# Side-chain changes in a minibinder against a Lon N-terminal domain protein

A methionine in a target loop, met by two binder tyrosines, marks this site on a Lon N-terminal domain-containing protein from Myxococcota. The starting 91-residue minibinder also contacts the target's strands and helices. All structures and binding effects are model predictions, and experiments might show otherwise.

Target: MRGPMRELGLDNPAALTSLPIFPLPNCVLLPGGLLPLHVFEKRYREMTRDCLAGHQLMGVARLRPGFESSYYGRPPVYEKCGVGRILCSEELPDGRFALLLRGVARAEIARELPSEHNYRLVEARALDDASYDPIDAHDTHRRLISLCDRLAEVIDQGGAQLRDLVRSFDSPGACADAVAAALVMDADARQELLEARDPMVRLQRTLGHVSHLLCELAPCQGAVN

Starting binder: MGDFSRSFSFFNDDDDDDDDDDLDEILNELAKDKFIFEAIIEPLEEKVLKLLEEDDDEEAEEILDEIEYYKEILDNFQEVIEMFERRRRER

Predicted structure:
Amino acid sequence: MRGPMRELGLDNPAALTSLPIFPLPNCVLLPGGLLPLHVFEKRYREMTRDCLAGHQLMGVARLRPGFESSYYGRPPVYEKCGVGRILCSEELPDGRFALLLRGVARAEIARELPSEHNYRLVEARALDDASYDPIDAHDTHRRLISLCDRLAEVIDQGGAQLRDLVRSFDSPGACADAVAAALVMDADARQELLEARDPMVRLQRTLGHVSHLLCELAPCQGAVN
Amino acid sequence: MGDFSRSFSFFNDDDDDDDDDDLDEILNELAKDKFIFEAIIEPLEEKVLKLLEEDDDEEAEEILDEIEYYKEILDNFQEVIEMFERRRRER
């Protein structure tokens, strides 16, 4: 097992009892993923300062379609969000922030709390992985690794990084999350993966997304089927 | 074990070698993700050119939307990398 950086899970579950959320369009933070952000709105700069002084966690909550009319108020968000930990930050001379978040958990927003701030606070609950049959997971996990190896041959540059990424996890669910974070760009697909507690569902869907990407990058391969 | 999850802004006045190691690790992880994203964009752009030559404009437009998403993420990666590289040089 590698060192503490790879084990940055939700080490402060009490933070979920009063979690600030960052509503963002078409943005889904999967566990294990990295999310670079530029924070320019006053309310979210305030939130960032408060997080940095406190528990350093925020919910990345995807905005629902139709949010534009209420964006500066309280736009509707998906109830399942990624929990991100601030790995590093820099306040720029003009007051904006550059942030890097690491996805550390899945959460469900249980209710919105009263807030004295212009940013929203929620009570959330962690969504833990469902039980799965390790024998079934092993086969699908190996298939994902094999498919990523084939993709790595097609993408030439970056292939070594992809091969390393897919081999960095003993957990099938964590592997699926990391691969999806790097390779699944459709926000709806990422949201469905975020909401799936069953690691087998995540593995199978991620496998399908990687297969589709491989087909887009090359003539369709019969071996993929 | 380590303080990898803490913001660098909290340590600047009294920071030591541990902050340098954390920043290096973070930059290395950012670079890995950036390389993967870059590697996906190029062959997708080649696919778009072929689809346009074959008059398959609808599929080309779908892939162009995917490419735009990746490029937006890459711009954010590059800017954040540059900010932290500048911060590192100023020590």

Each round mutates the parent, the best binder so far.

## 1. F11N

F11N leaves the binder an equally good one in the prediction. Neither side chain makes steady target contact from this loop, although the binder repositions and its Phe8 loses the target's Cys88. The parent stays.

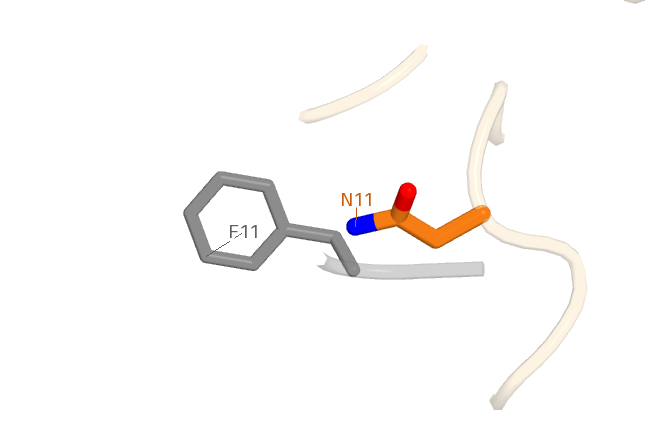
F11N, with no target residue close enough to draw; close-ups show old side chains in gray, new ones in orange and target residues in blue. Each close-up shows one of several predicted models, with close polar atoms joined by dashes; some don't hold up in repeat predictions, and the text doesn't count them.

## 2. E29H/E79D

If E29H/E79D is introduced, the predicted verdict is no change. On helix 2, position 29 trades a salt bridge with the target's Arg102 for contact with Met5. On helix 3, the shorter Asp79 loses the hydrogen bond to the target's His38. Neither polar link appears essential, and the parent is kept.

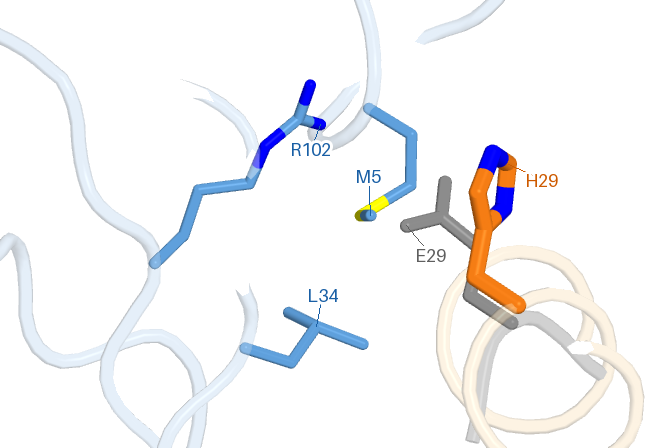
E29H with target Met5, Leu34 and Arg102.

## 3. F4E/I73H

Set against the parent, F4E/I73H shows superior predicted binding. His73 on helix 3 reaches the target's Met185, where isoleucine had no steady contact, while position 4 on helix 1 stays off the interface. A ring against the flexible methionine may help, but neither mutation is tested alone. Both are carried forward.

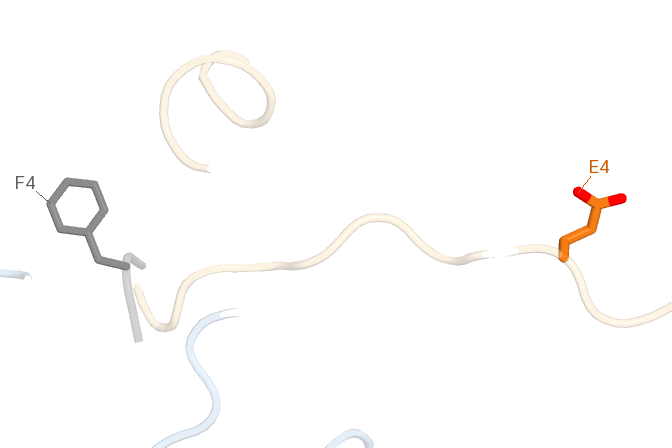
F4E, with no target residue close enough to draw.

## 4. F77H

The F77H mutation boosts predicted affinity and joins the parent. Both rings rest against Pro36 on a target strand, and the binder settles differently. The smaller, more polar histidine may fit better, but the contacts do not explain the gain.

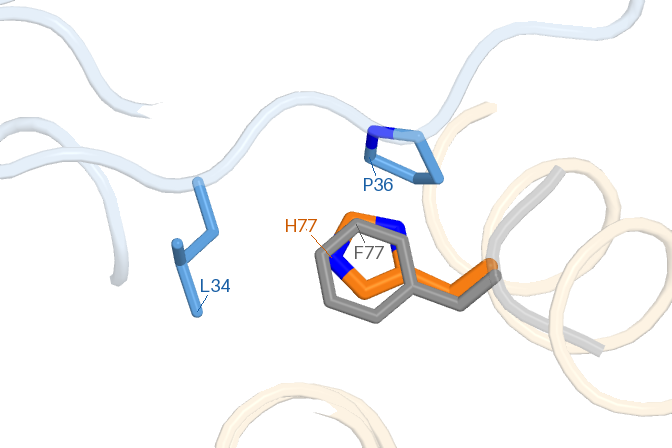
F77H with target Leu34 and Pro36.

## 5. D33I/L44Y/E79D

Computationally, D33I/L44Y/E79D binds less favorably than the parent and is dropped. Ile33 grazes the target's Leu34, Tyr44 adds Leu213 to leucine's contact with Leu217, and Asp79 again loses its hydrogen bond to His38. Since E79D was tolerated in round 2, suspicion falls on helix 2, where tyrosine may be too bulky or the lost aspartate may matter.

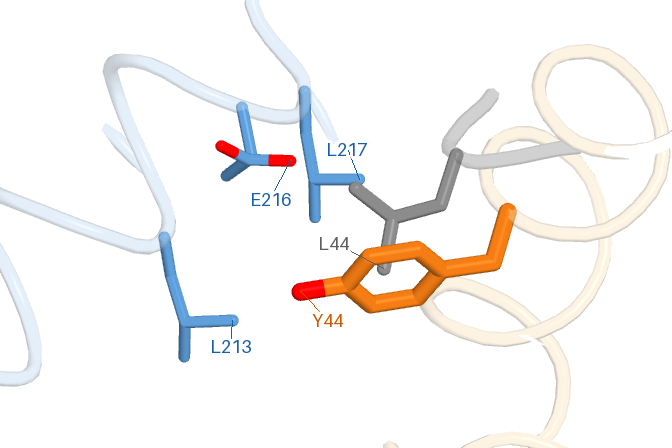
L44Y with target Leu213, Glu216 and Leu217.

## 6. R6Q/I36S

R6Q/I36S leaves a far weaker binder in the model and is discarded. No reliable placement on the target emerges. The binder's Arg6 had no steady contact, whereas its Ile36 lay against the target's helical Gln161 and Leu162. Replacing that hydrophobic anchor with a small polar serine is the likelier cause, though the mutations are not separated.

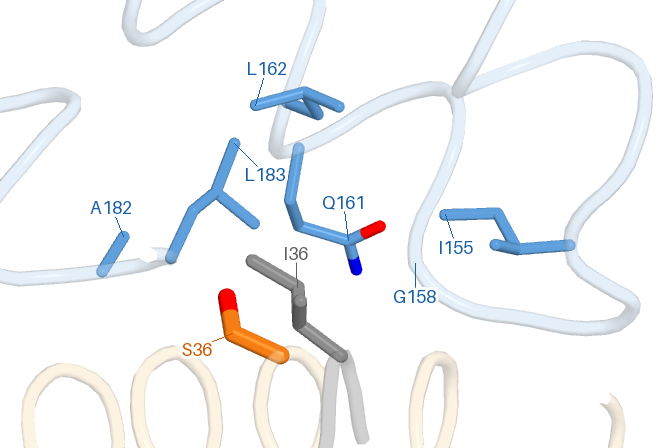
I36S with target residues including Gln161, Leu162 and Ala182.

## 7. A39F

With A39F introduced, the predicted verdict is severe impairment. Alanine on helix 2 sits against the target's Ile155, whereas phenylalanine meets Gln157 and Gly158 instead. The ring probably cannot fit where the methyl group does, so the parent retains alanine.

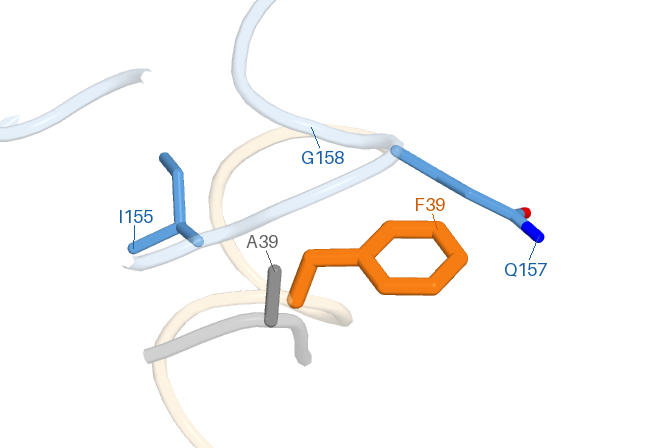
A39F with target Ile155, Gln157 and Gly158.

## 8. E66A

Compared with the parent, the E66A variant shows far inferior predicted binding. Alanine on helix 3 removes a like-charge pairing with the target's Glu216 and touches Met185, which looks helpful. However, the binder moves, and its Ile40, Tyr69 and His73 lose the target's Leu213, Asp186 and Met185, respectively. Glu66 may help position the helices, and it stays.

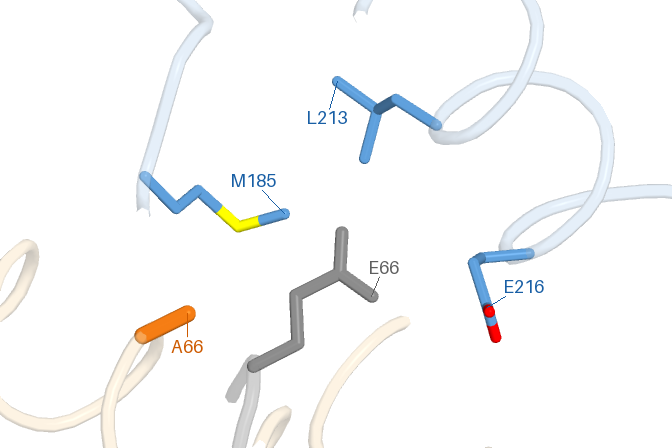
E66A with target Met185, Leu213 and Glu216.

## 9. S9K/D22Y/F84L

The S9K/D22Y/F84L combination raises predicted affinity and becomes the parent. Lys9 on the binder's strand forms a backbone hydrogen bond with the target's Ser89, and Tyr22 reaches Pro4; neither position had steady contact before. Leu84 only brushes the target's Cys88, where phenylalanine also covered Ser89, Glu90 and Ala98. The smaller residue may make room for strand pairing as the binder moves, but no single mutation can be credited.

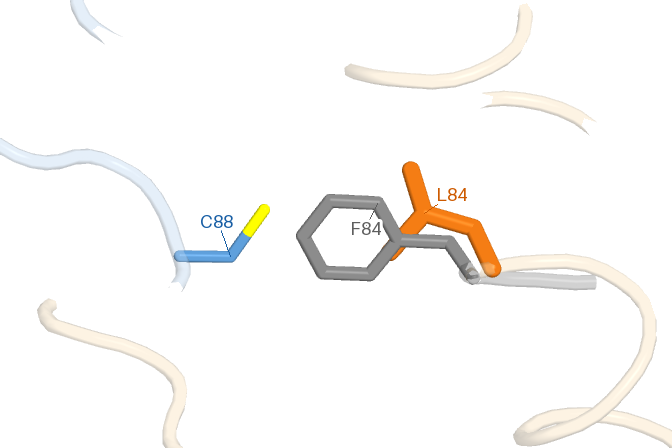
F84L with target Cys88.

## 10. K32R

In the computation, K32R binds comparably to the parent and is not adopted. Arginine on helix 2 keeps lysine's contact with the target's Gln161 and salt bridge with Asp164, and also reaches Met5 and Leu165. The wider reach brings no evident benefit.

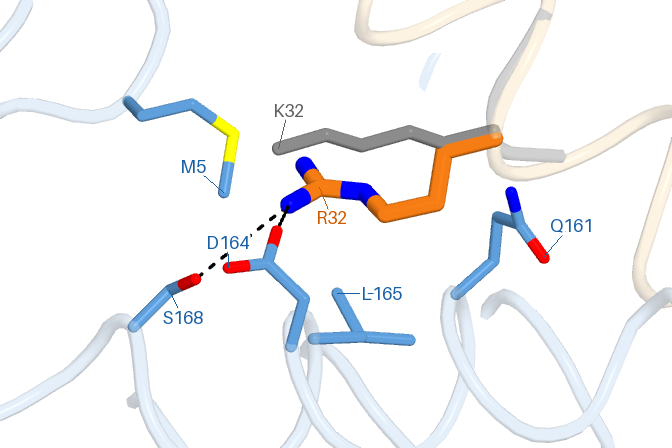
K32R with target residues including Met5, Gln161, Asp164 and Leu165.

## 11. E29D/V80M

E29D/V80M yields a stronger predicted binder, and both mutations are carried forward. Glu29 had been touching the target's Met5, whereas Asp29 meets Pro4 and forms a salt bridge with Arg102. Met80 on helix 3 keeps valine's contacts with the target's Pro36 and Leu100 and adds Ala98 and Leu99. Its long, flexible chain plausibly fills this hydrophobic surface better, although the contributions are not separated.

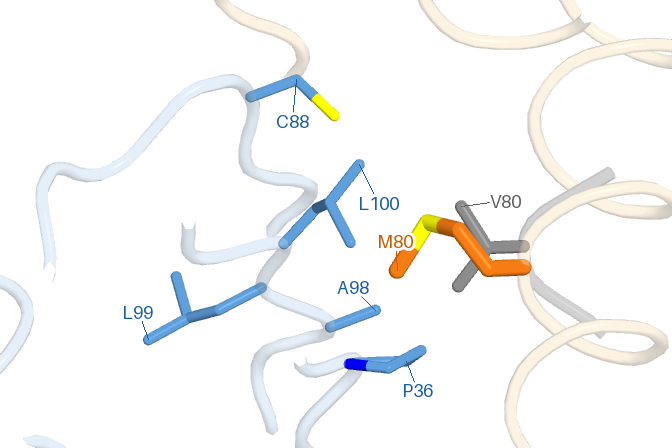
V80M with target residues including Pro36, Ala98, Leu99 and Leu100.

## 12. K32L

If K32L is introduced, predicted binding is essentially unchanged. Leucine gives up the salt bridge with the target's Asp164 but keeps Gln161 and adds Gly158, Leu162, Leu165 and Ala182 as the binder repositions. Nonpolar contact may offset the lost charge pair. The parent stands.

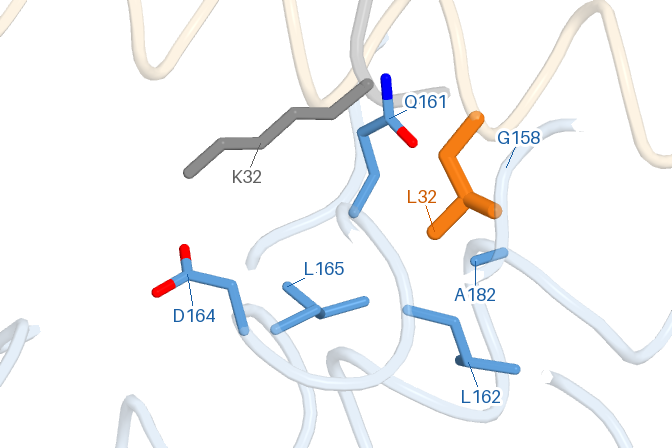
K32L with target residues including Gln161, Leu162, Asp164 and Leu165.

## 13. E25M

The E25M variant is indistinguishable from the parent in predicted binding and is not kept. Glutamate on helix 2 only skims the target's Gly3, Pro4 and Arg6, and methionine makes no steady contact, suggesting a peripheral position.

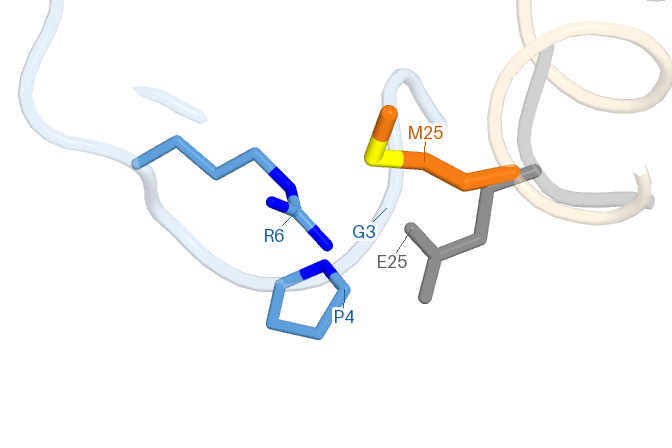
E25M with target Gly3, Pro4 and Arg6.

## 14. F11N/E25M/K32Q

F11N/E25M/K32Q spares predicted affinity, and the parent remains. The binder's Phe11 by now touches the target's Gln56 and forms a backbone hydrogen bond with Leu87. Asn11 keeps both and adds hydrogen bonds to Gln56 and the Ile86 backbone. Met25 touches the target's Gly3, and Gln32 replaces the salt bridge with hydrogen bonds to Asp164 and the Gln161 backbone. The new bonds may merely repay the cost of shedding water.

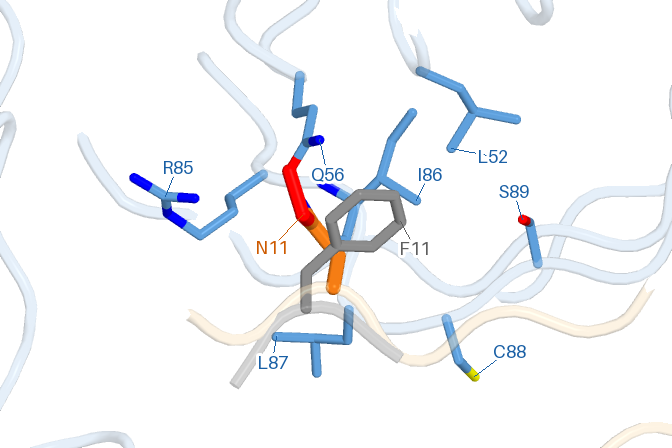
F11N with target residues including Gln56, Ile86 and Leu87.

## 15. D29S/I40L

Computationally, D29S/I40L binds much like the parent, which is retained. Ser29 exchanges the target's Pro4 and the Arg102 salt bridge for Met5, again suggesting that this bridge is dispensable. Leu40, similar to isoleucine in size and hydrophobicity, preserves the contact with the target's Leu213.

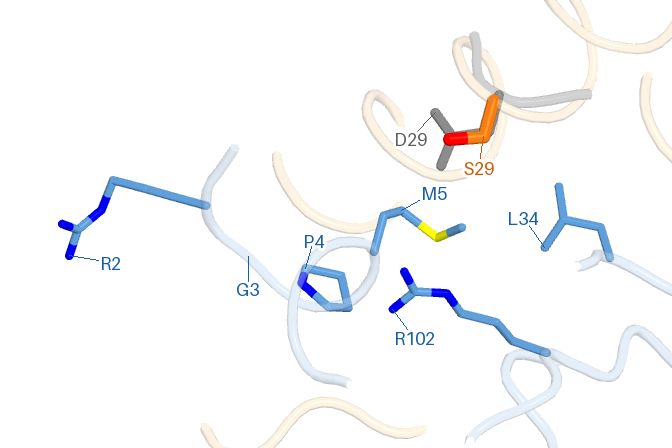
D29S with target residues including Pro4, Met5 and Arg102.

## 16. F11I/I26L/D33Y

F11I/I26L/D33Y gives an equally good predicted binder and is not adopted. Ile11 keeps the backbone bond to the target's Leu87 and adds Leu52 and Ile86. Leu26 firms up faint contacts with the target's Leu87, Cys88 and Leu100, while Tyr33 extends from Leu34 to Leu165, Ala181 and Ala182. Losses elsewhere, including binder Phe37 against target Met185, may cancel these additions.

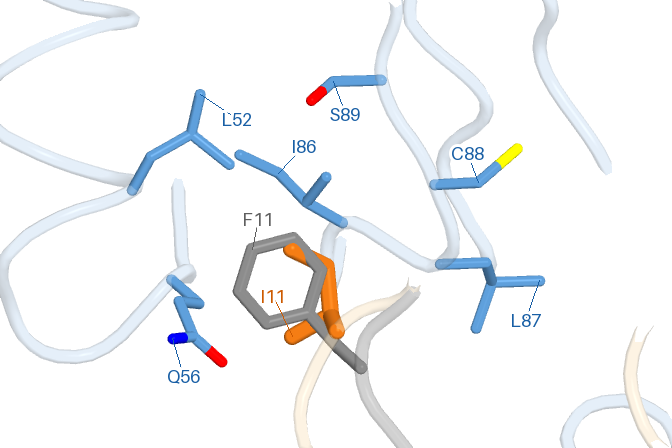
F11I with target residues including Leu52, Gln56, Ile86 and Leu87.

## 17. F8V/D13E/K50Q

With F8V/D13E/K50Q, the predicted verdict is no change, so the parent is kept. Val8 loses phenylalanine's contacts with the target's Cys88 and Glu90 and only grazes Leu52 and Ser89. Glu13 loses a faint contact with the target's Arg6, and position 50 stays off the interface. The ring at position 8 appears dispensable.

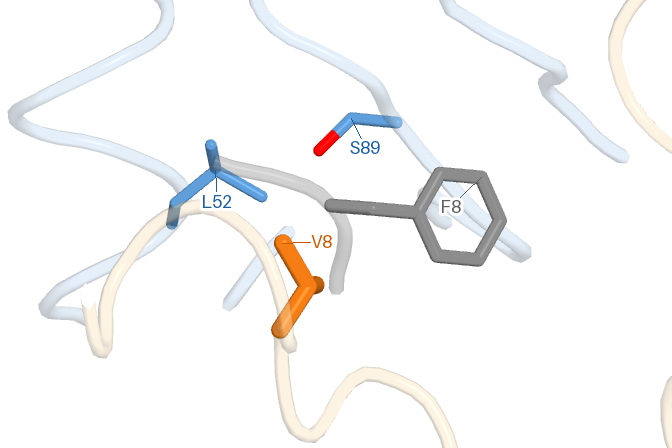
F8V with target Leu52 and Ser89.

## The final design and what the target favors

The best design, from round 11, carries F4E/S9K/D22Y/E29D/I73H/F77H/V80M/F84L. Its modelled interface is confident, and its predicted binding is far better than that of the starting binder.

Final binder: MGDESRSFKFFNDDDDDDDDDYLDEILNDLAKDKFIFEAIIEPLEEKVLKLLEEDDDEEAEEILDEIEYYKEHLDNHQEMIEMLERRRRER

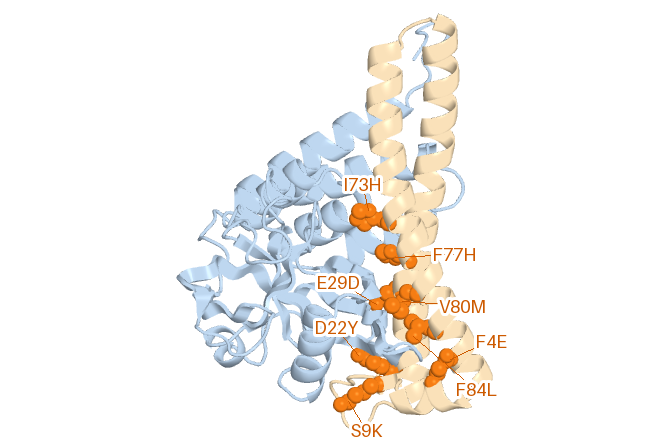
The final complex, with the target in pale blue, the binder in pale orange and side chains that differ from the start as orange spheres.

The predictions favor a closely fitted hydrophobic face on helix 2: Ile36 against the target's Gln161 and Leu162, a small Ala39 against Ile155, isoleucine or leucine at 40 against Leu213, and Leu44 against Leu217. On helix 3, they favor Tyr69, Tyr70 and His73 around the target's Met185, histidine at 77 against Pro36, and methionine at 80 across Pro36 and Ala98 to Leu100. Of the adopted mutations, only F77H is tested alone. Binder positions 9 and 11 pair through their backbones with the target's Ser89 and Leu87, alongside the smaller Leu84.

Binder positions 11, 25, 29 and 32 accept varied side chains, and extra contacts there do not reliably improve predicted binding. The predictions disfavor bulk at 39 and, less certainly, serine at 36 and tyrosine at 44. They also disfavor trimming Glu66 to alanine, despite the like charge of the target's nearby Glu216.